Researcher: The target is a phage head-tail adapter protein from Bacteroidota.

Target sequence: MRAGLLTDTISFYSISNTKSSSGAIIKNKTLVINSRCQVLKNTGKNGVLNSEEFNSNLLEVKVRYNPIINETLIVLLRGKTYKIENIFLNKKDNSYSISLKKVDE

Starting minibinder: SNFWKKAFLRAFNEGYGEDAMRIFFENAEGLSEKEIIEFYEKYPVMIAYYLKEIVKKNGKDKKVYRILKEQIKKHQ

Folding the sequences together gives this model.
């Protein structure tokens, strides 16, 4: 994978729930890994060319392969939080293509 | 000297987490046990993950490895 294309910082967090002494659910966010990524533009190369619902809440990114990254993680990218919709392994350059959906809030 | 801690933070803040962890493990033997634990508490998942890889490559039986293995057990 070409390093010159990795222009952004991306962070992956795991979320776990614990209970407070009062019984309330507390969500705990733990950093899993920091990496560099390439933010991919929506090019229509997957076949929706005639109409594409504009979806500013969706991003695709490319990162170096790391087995610690999985679909349960939450992503911070460019100050916004995303959940992972899909991870695809590109064996040619040993990278992940990750589909992200913005989390409201 | 704490010069490497500045390099660690720069690499981490720029999204080079692998390089940041390499810098930590290359220099952590000079830290006190308290300082090693403080690093682990900030970066528990990255340290635990890279400890496994570093021990595979470099062998075992350093102070830092023993301290971190204990912290990982407590964290589980």
């Amino acid at each position: 994978m070409r390093a010159g294309l990795l222009t952004d910082t991306i962070s992956f967090y795991s979320i776990s729930n614990t209970k407070s002494s009062s019984g309330a659910i507390i969500k705990n966010k733990t950093l899993v890994i920091n990496s560099r990524c390439q933010v991919l533009k929506n090019t229509g190369k997957n076949g929706v060319l005639n109409s594409e619902e504009f979806n500013s809440n969706l991003l695709e990114v490319k990162v170096r392969y790391n087995p610690i990254i999985n679909e349960t993680l939450i992503v911070l990218l460019r100050g916004k939080t995303y959940k992972i919709e899909n991870i695809f392994l590109n064996k040619k350059d040993n990278s992940y293509s990750i589909s992200l959906k913005k989390v409201d809030e | 000297s704490n010069f490497w801690k500045k390099a660690f933070l720069r690499a981490f803040n720029e999204g080079y987490g692998e390089d940041a962890m390499r810098i930590f493990f290359e220099n952590a033997e000079g830290l006190s046990e308290k300082e090693i634990i403080e690093f682990y508490e900030k970066y528990p998942v990255m340290i635990a993950y890279y400890l496994k890889e570093i021990v595979k490559k470099n062998g075992k039986d350093k102070k830092v490895y023993r301290i971190l293995k204990e912290q990982i057990k407590k964290h589980q």

Where does the binder sit?

Modeller: Along the target's strand from Val32 to Arg36, reaching neighbouring Leu31 and Thr9, and the loop holding Asn66 and Ile68. All structures and binding effects here are computed, not measured.

Researcher: Can binder mutations Phe12 to Ile and Tyr49 to Asp be regarded as beneficial?

Modeller: No, they are predicted to be detrimental. In the parent sequence, Phe12 in helix 1 rests on target Leu31 and Asn34, while Tyr49 in helix 4 hydrogen-bonds to target Asn66 and covers Ile68. The mutant has no reliable pose, perhaps because charged aspartate suits Ile68 poorly.

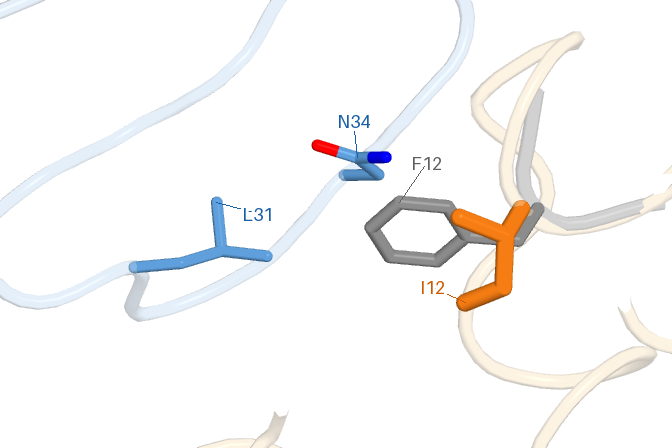
Phe12 to Ile overlaid on the parent pose near target Leu31 and Asn34, with old side chain gray, new orange and target residues blue. Only one of the repeated predictions is pictured each time, with dashes for its possible hydrogen bonds; only those that persist from model to model count as bonds in the text.

Researcher: Any binding penalty from Gly15 to Leu, Tyr16 to Ile and Met46 to Gln?

Modeller: Yes, a predicted penalty, with placement now uncertain. The parent's loop pairs Gly15's backbone with target Arg36 and lays Tyr16 against that arginine. Met46 in helix 4 meets target Ile33, which polar glutamine may suit less well.

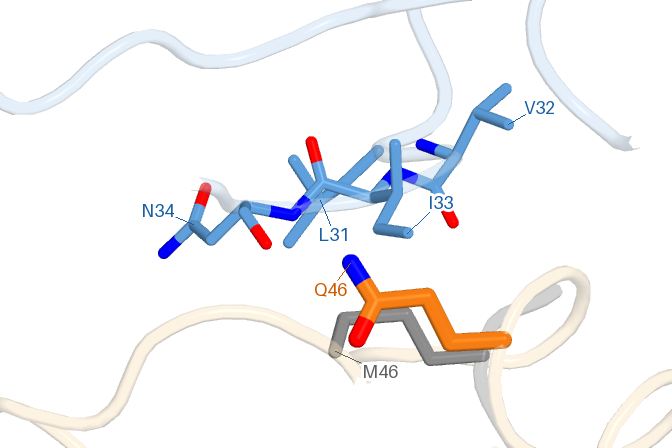
Met46 to Gln overlaid on the parent pose near target Ile33.

Researcher: Is binding lost with Gly15 to Tyr, Tyr16 to Trp and Glu18 to Asp?

Modeller: Yes, predicted binding declines, and no clear pose emerges. Glu18 in helix 2 only grazes target Arg64, so I suspect the two enlarged loop residues beside target Arg36.

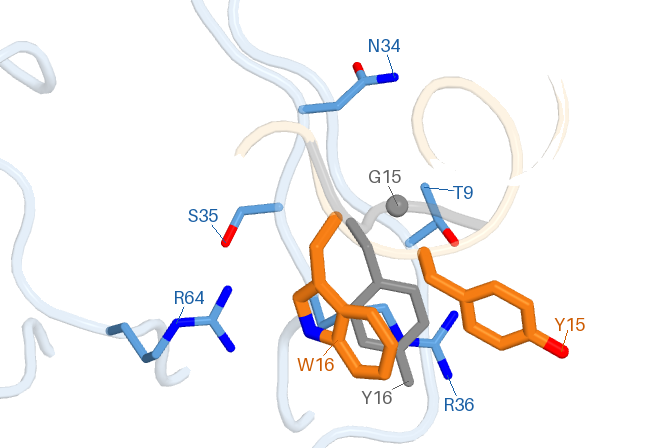
Gly15 to Tyr and Tyr16 to Trp overlaid on the parent pose near target Arg36 and Arg64.

Researcher: Would Gly15 to Phe alone help or hurt?

Modeller: Hurt, the predictions say. The pose that pairs Gly15 with target Arg36 is no longer dependable. Glycine probably allows a close approach, or a backbone turn, that a side chain obstructs.

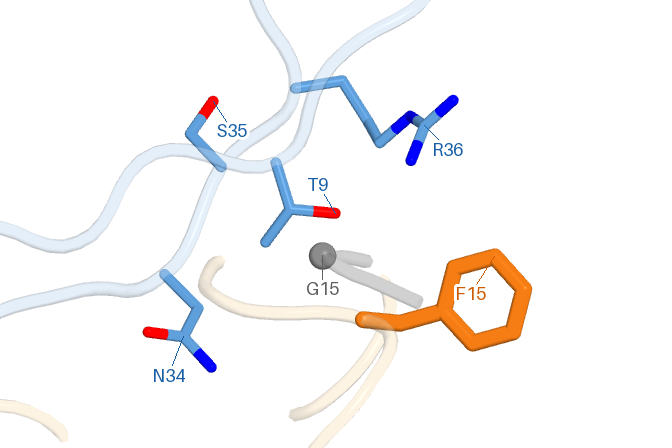
Gly15 to Phe overlaid on the parent pose near target Ser35 and Arg36.

Researcher: With Glu29 to Asp and Tyr49 to Phe, would the binder lose grip?

Modeller: No, its predicted grip would tighten, making this the parent sequence. Position 29 in helix 2 has no steady contact either way. Without the hydroxyl, Phe49 gives up target Asn66 but covers Pro67 as well as Ile68. The pose shifts: binder Phe12 adds target Val32 and Ile33, and binder Asn13 bonds to target Asn34, while backbone bonds from Phe12 to Asn34 and from Glu14 to Thr9 and Arg36 disappear. Neither mutation earns sole credit.

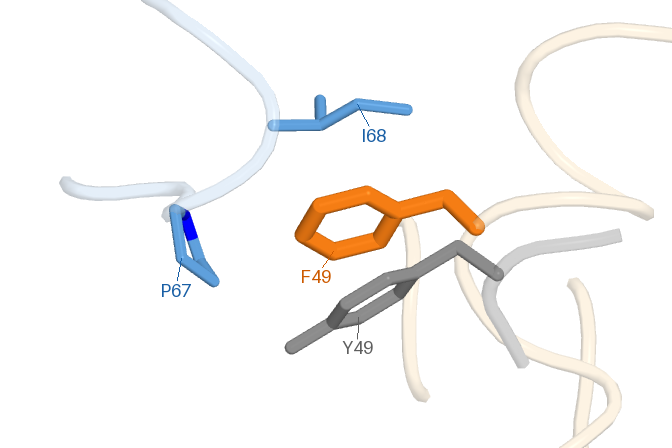
Tyr49 to Phe near target Pro67 and Ile68, with the old binder overlaid on the new pose.

Researcher: Are Phe12 to Leu, Gly15 to Pro and Met46 to Phe beneficial?

Modeller: No, they are computed to be strongly detrimental, leaving no trustworthy pose. Parent Phe12 spans target Leu31 to Asn34, and Met46 touches target Ile33 and Ile68. Gly15's backbone now bonds to target Asn34 and Asn66, which rigid proline, lacking an amide hydrogen, may not manage.

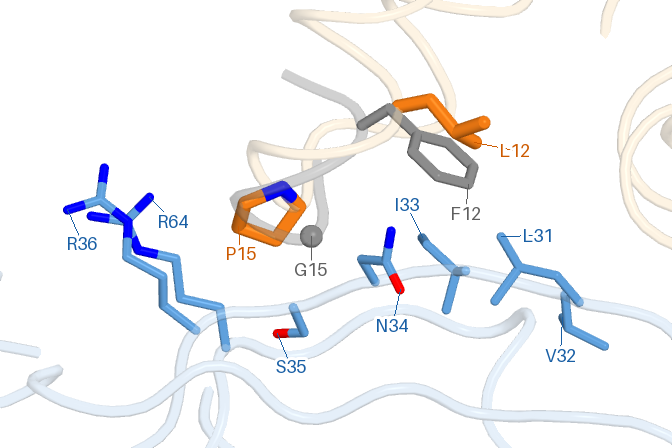
Phe12 to Leu and Gly15 to Pro along target Leu31 to Arg36.

Researcher: Any penalty from Glu14 to Ala?

Modeller: Yes, a large predicted one. Glu14, ending helix 1, forms salt bridges with target Arg36 and Arg64, plus backbone bonds to Ser35 and Arg64. Alanine cannot pair with those charges, which plausibly explains why docking becomes uncertain.

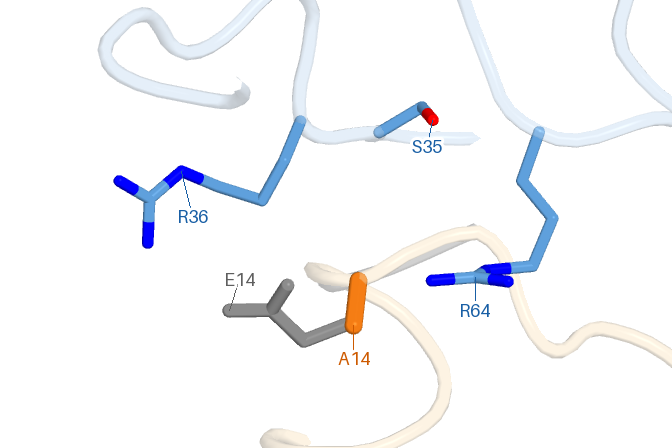
Glu14 to Ala near target Ser35, Arg36 and Arg64.

Researcher: Is binding lost with Asn13 to Lys, Gly15 to Ile and Phe49 to Tyr?

Modeller: Yes, modelled binding falls sharply, with no settled pose. Parent Asn13 bonds to target Asn34 and Ser35, and Phe49 covers the target loop. Losing Gly15 may suffice, given the earlier phenylalanine there.

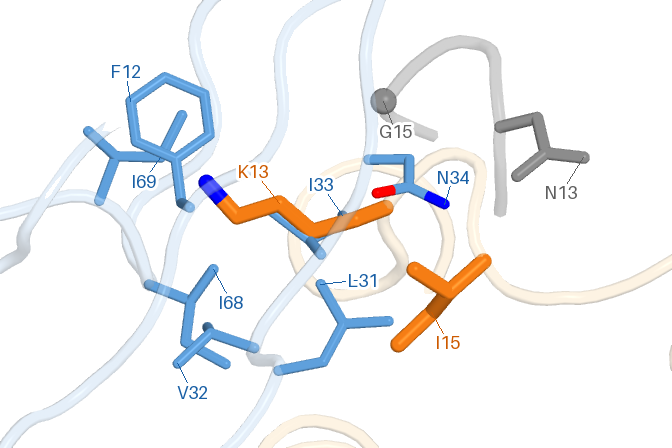
Gly15 to Ile and Asn13 to Lys overlaid on the parent pose near target Ile33 and Asn34.

Researcher: Would Asn13 to Lys, Glu14 to Ala and Phe49 to Glu help or hurt?

Modeller: Hurt badly, by prediction, and the placement is unreliable. Alanine at 14 is already costly alone. Lysine also brings positive charge near the target's arginines, and glutamate replaces a ring on nonpolar Pro67 and Ile68.

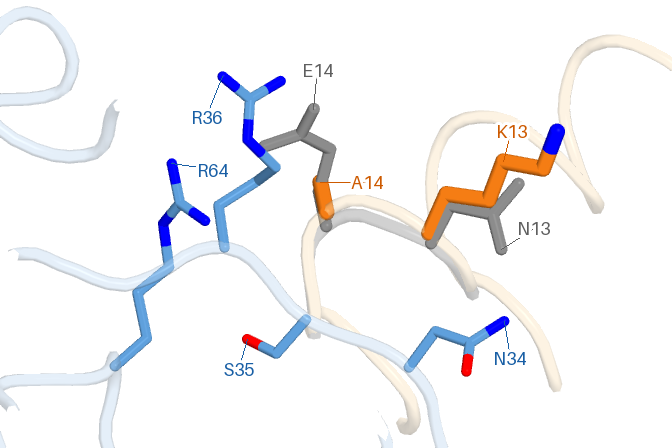
Glu14 to Ala and Asn13 to Lys overlaid on the parent pose near target Asn34, Arg36 and Arg64.

Researcher: Would Glu14 to Asn with Phe49 to Thr loosen the grip?

Modeller: Yes, considerably in the model, which finds no firm pose. Asparagine is polar but cannot form salt bridges with the target's arginines, and threonine offers Pro67 and Ile68 less surface.

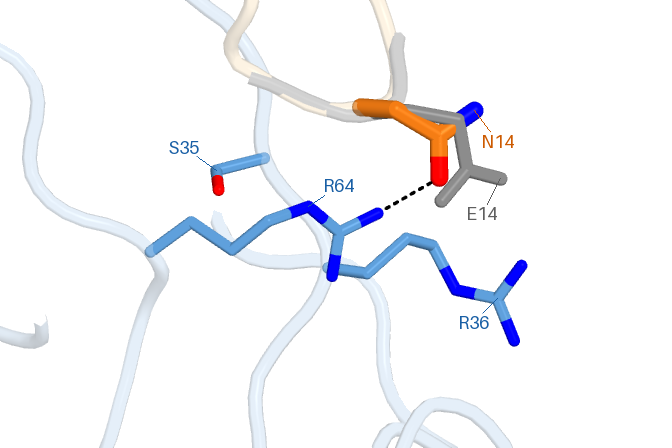
Glu14 to Asn near target Ser35, Arg36 and Arg64.

Researcher: Can Phe12 to Leu, Glu14 to Leu and Pro44 to Gly be considered beneficial?

Modeller: No, they are predicted to be very detrimental, with no convincing pose. The acid again goes, Phe12's contact with the target strand may shrink, and Pro44, which touches target Thr30, gives way to a glycine that could loosen helix 4.

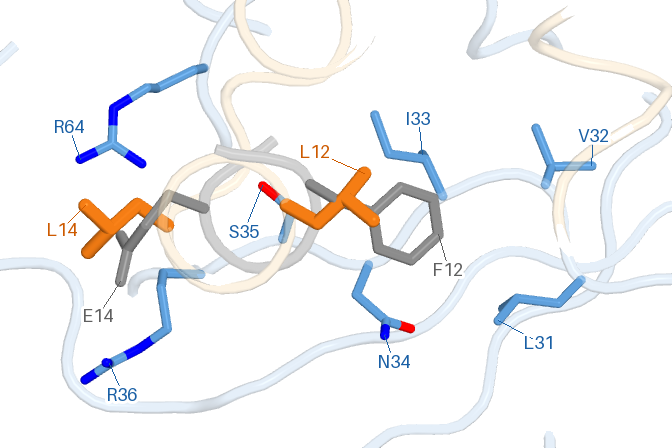
Phe12 to Leu and Glu14 to Leu overlaid on the parent pose near target Leu31 to Arg36 and Arg64.

Researcher: Any penalty from Phe49 to Gly?

Modeller: Yes, a heavy computed penalty, and the pose becomes doubtful. Nothing replaces the ring on target Pro67 and Ile68, and glycine may also weaken the helix.

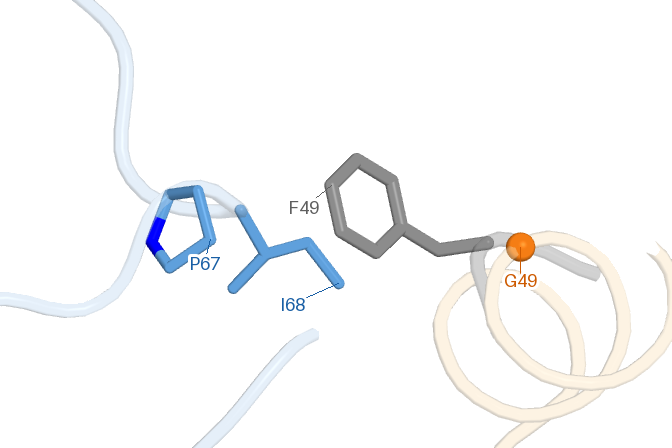
Phe49 to Gly overlaid on the parent pose near target Pro67 and Ile68.

Researcher: Is binding lost with Gly15 to Arg?

Modeller: Yes, predicted binding drops steeply. No credible pose retains the backbone bonds to target Asn34 and Asn66. Since phenylalanine also costs binding here, having a side chain probably matters more than its charge.

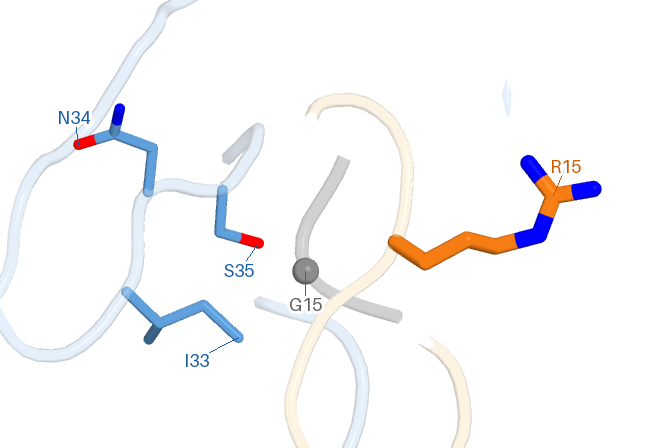
Gly15 to Arg overlaid on the parent pose near target Ile33, Asn34 and Ser35.

Researcher: Would Phe12 to Asn help or hurt?

Modeller: Help, by prediction, so it joins the parent sequence. Packing along target Leu31 to Asn34 gives way to side-chain and backbone hydrogen bonds with Asn34. The pose shifts, restoring backbone bonds from binder Glu14 to target Thr9 and Arg36, and from Gly15 to Arg36. Asn13 loses its bond to Asn34, and Glu14 its Ser35 bond and Arg36 packing. The smaller residue may let the backbone seat better.

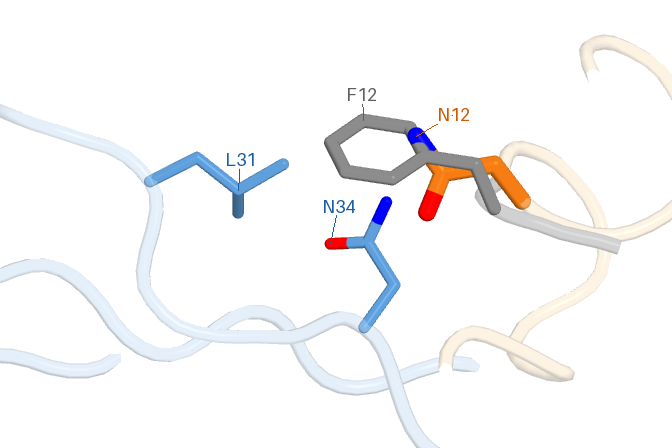
Phe12 to Asn near target Leu31 and Asn34, with the old binder overlaid on the new pose.

Researcher: With Gly17 to Ala, Val45 to Tyr and Phe49 to Tyr, would it lose grip?

Modeller: No, its predicted grip would tighten, and all three carry forward. Ala17 in helix 2 trades glycine's backbone bond with target Asn34 for packing on Ile33. Tyr45 in helix 4 keeps target Thr30 and Val32 and reaches further to touch and hydrogen-bond Ser14. Tyr49 still covers Pro67 and Ile68. Binder Asn12 loses its side-chain bond, and Tyr50 leaves target Ile33. The added contacts may explain the gain, but no mutation is isolated.

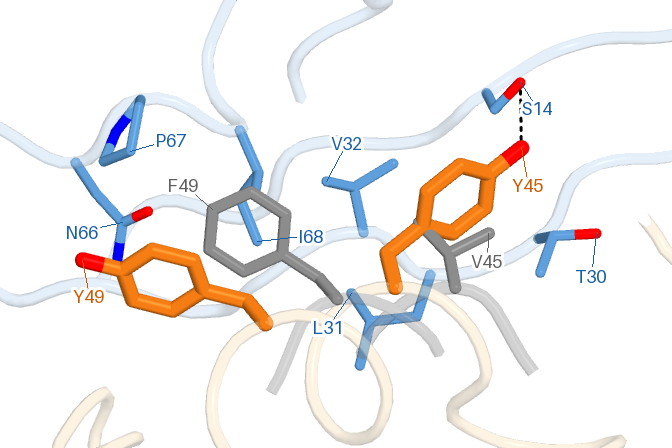
Val45 to Tyr and Phe49 to Tyr near target Ser14, Thr30, Val32, Pro67 and Ile68.

Researcher: Are Ala17 to Val and Met46 to Ile beneficial?

Modeller: No, they are predicted to be highly detrimental, with no secure pose. Both parent residues lie against target Ile33, where two beta-branched replacements may crowd the contact or strain their helices.

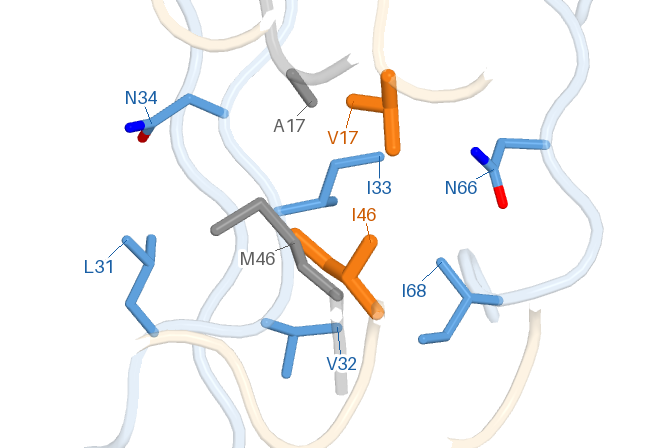
Met46 to Ile and Ala17 to Val near target Ile33.

Researcher: Which design comes out best?

Modeller: The one carrying Asn12, Ala17, Asp29 and Tyr45, with Tyr49 restored. It has a confident modelled interface and is predicted to bind far better than the start.

Final sequence: SNFWKKAFLRANNEGYAEDAMRIFFENADGLSEKEIIEFYEKYPYMIAYYLKEIVKKNGKDKKVYRILKEQIKKHQ

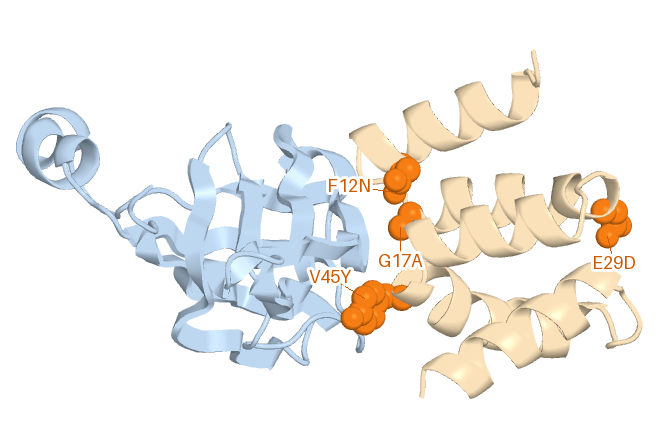
The final complex, target pale blue and binder pale orange, with side chains changed from the start as orange spheres.

Researcher: What does this target want from a binder?

Modeller: The predictions favor backbone hydrogen bonding to the target's Asn34, Arg36 and Thr9, using binder Asn12, Glu14 and Gly15, with Tyr16 against Arg36. Keep the acid at 14, although its final bonds are through the backbone, and avoid any side chain at 15.

They also favor nonpolar cover nearby: small Ala17 and flexible Met46 on target Ile33, Tyr43 on Leu31, Pro44 on Thr30, and Tyr45 across Thr30, Val32 and Ser14. Binder Tyr50 bonds to target Asn66. Position 49 suits an aromatic ring, phenylalanine or tyrosine, over target Pro67 and Ile68. Avoid stripping that ring or putting branched residues at 17 and 46 together.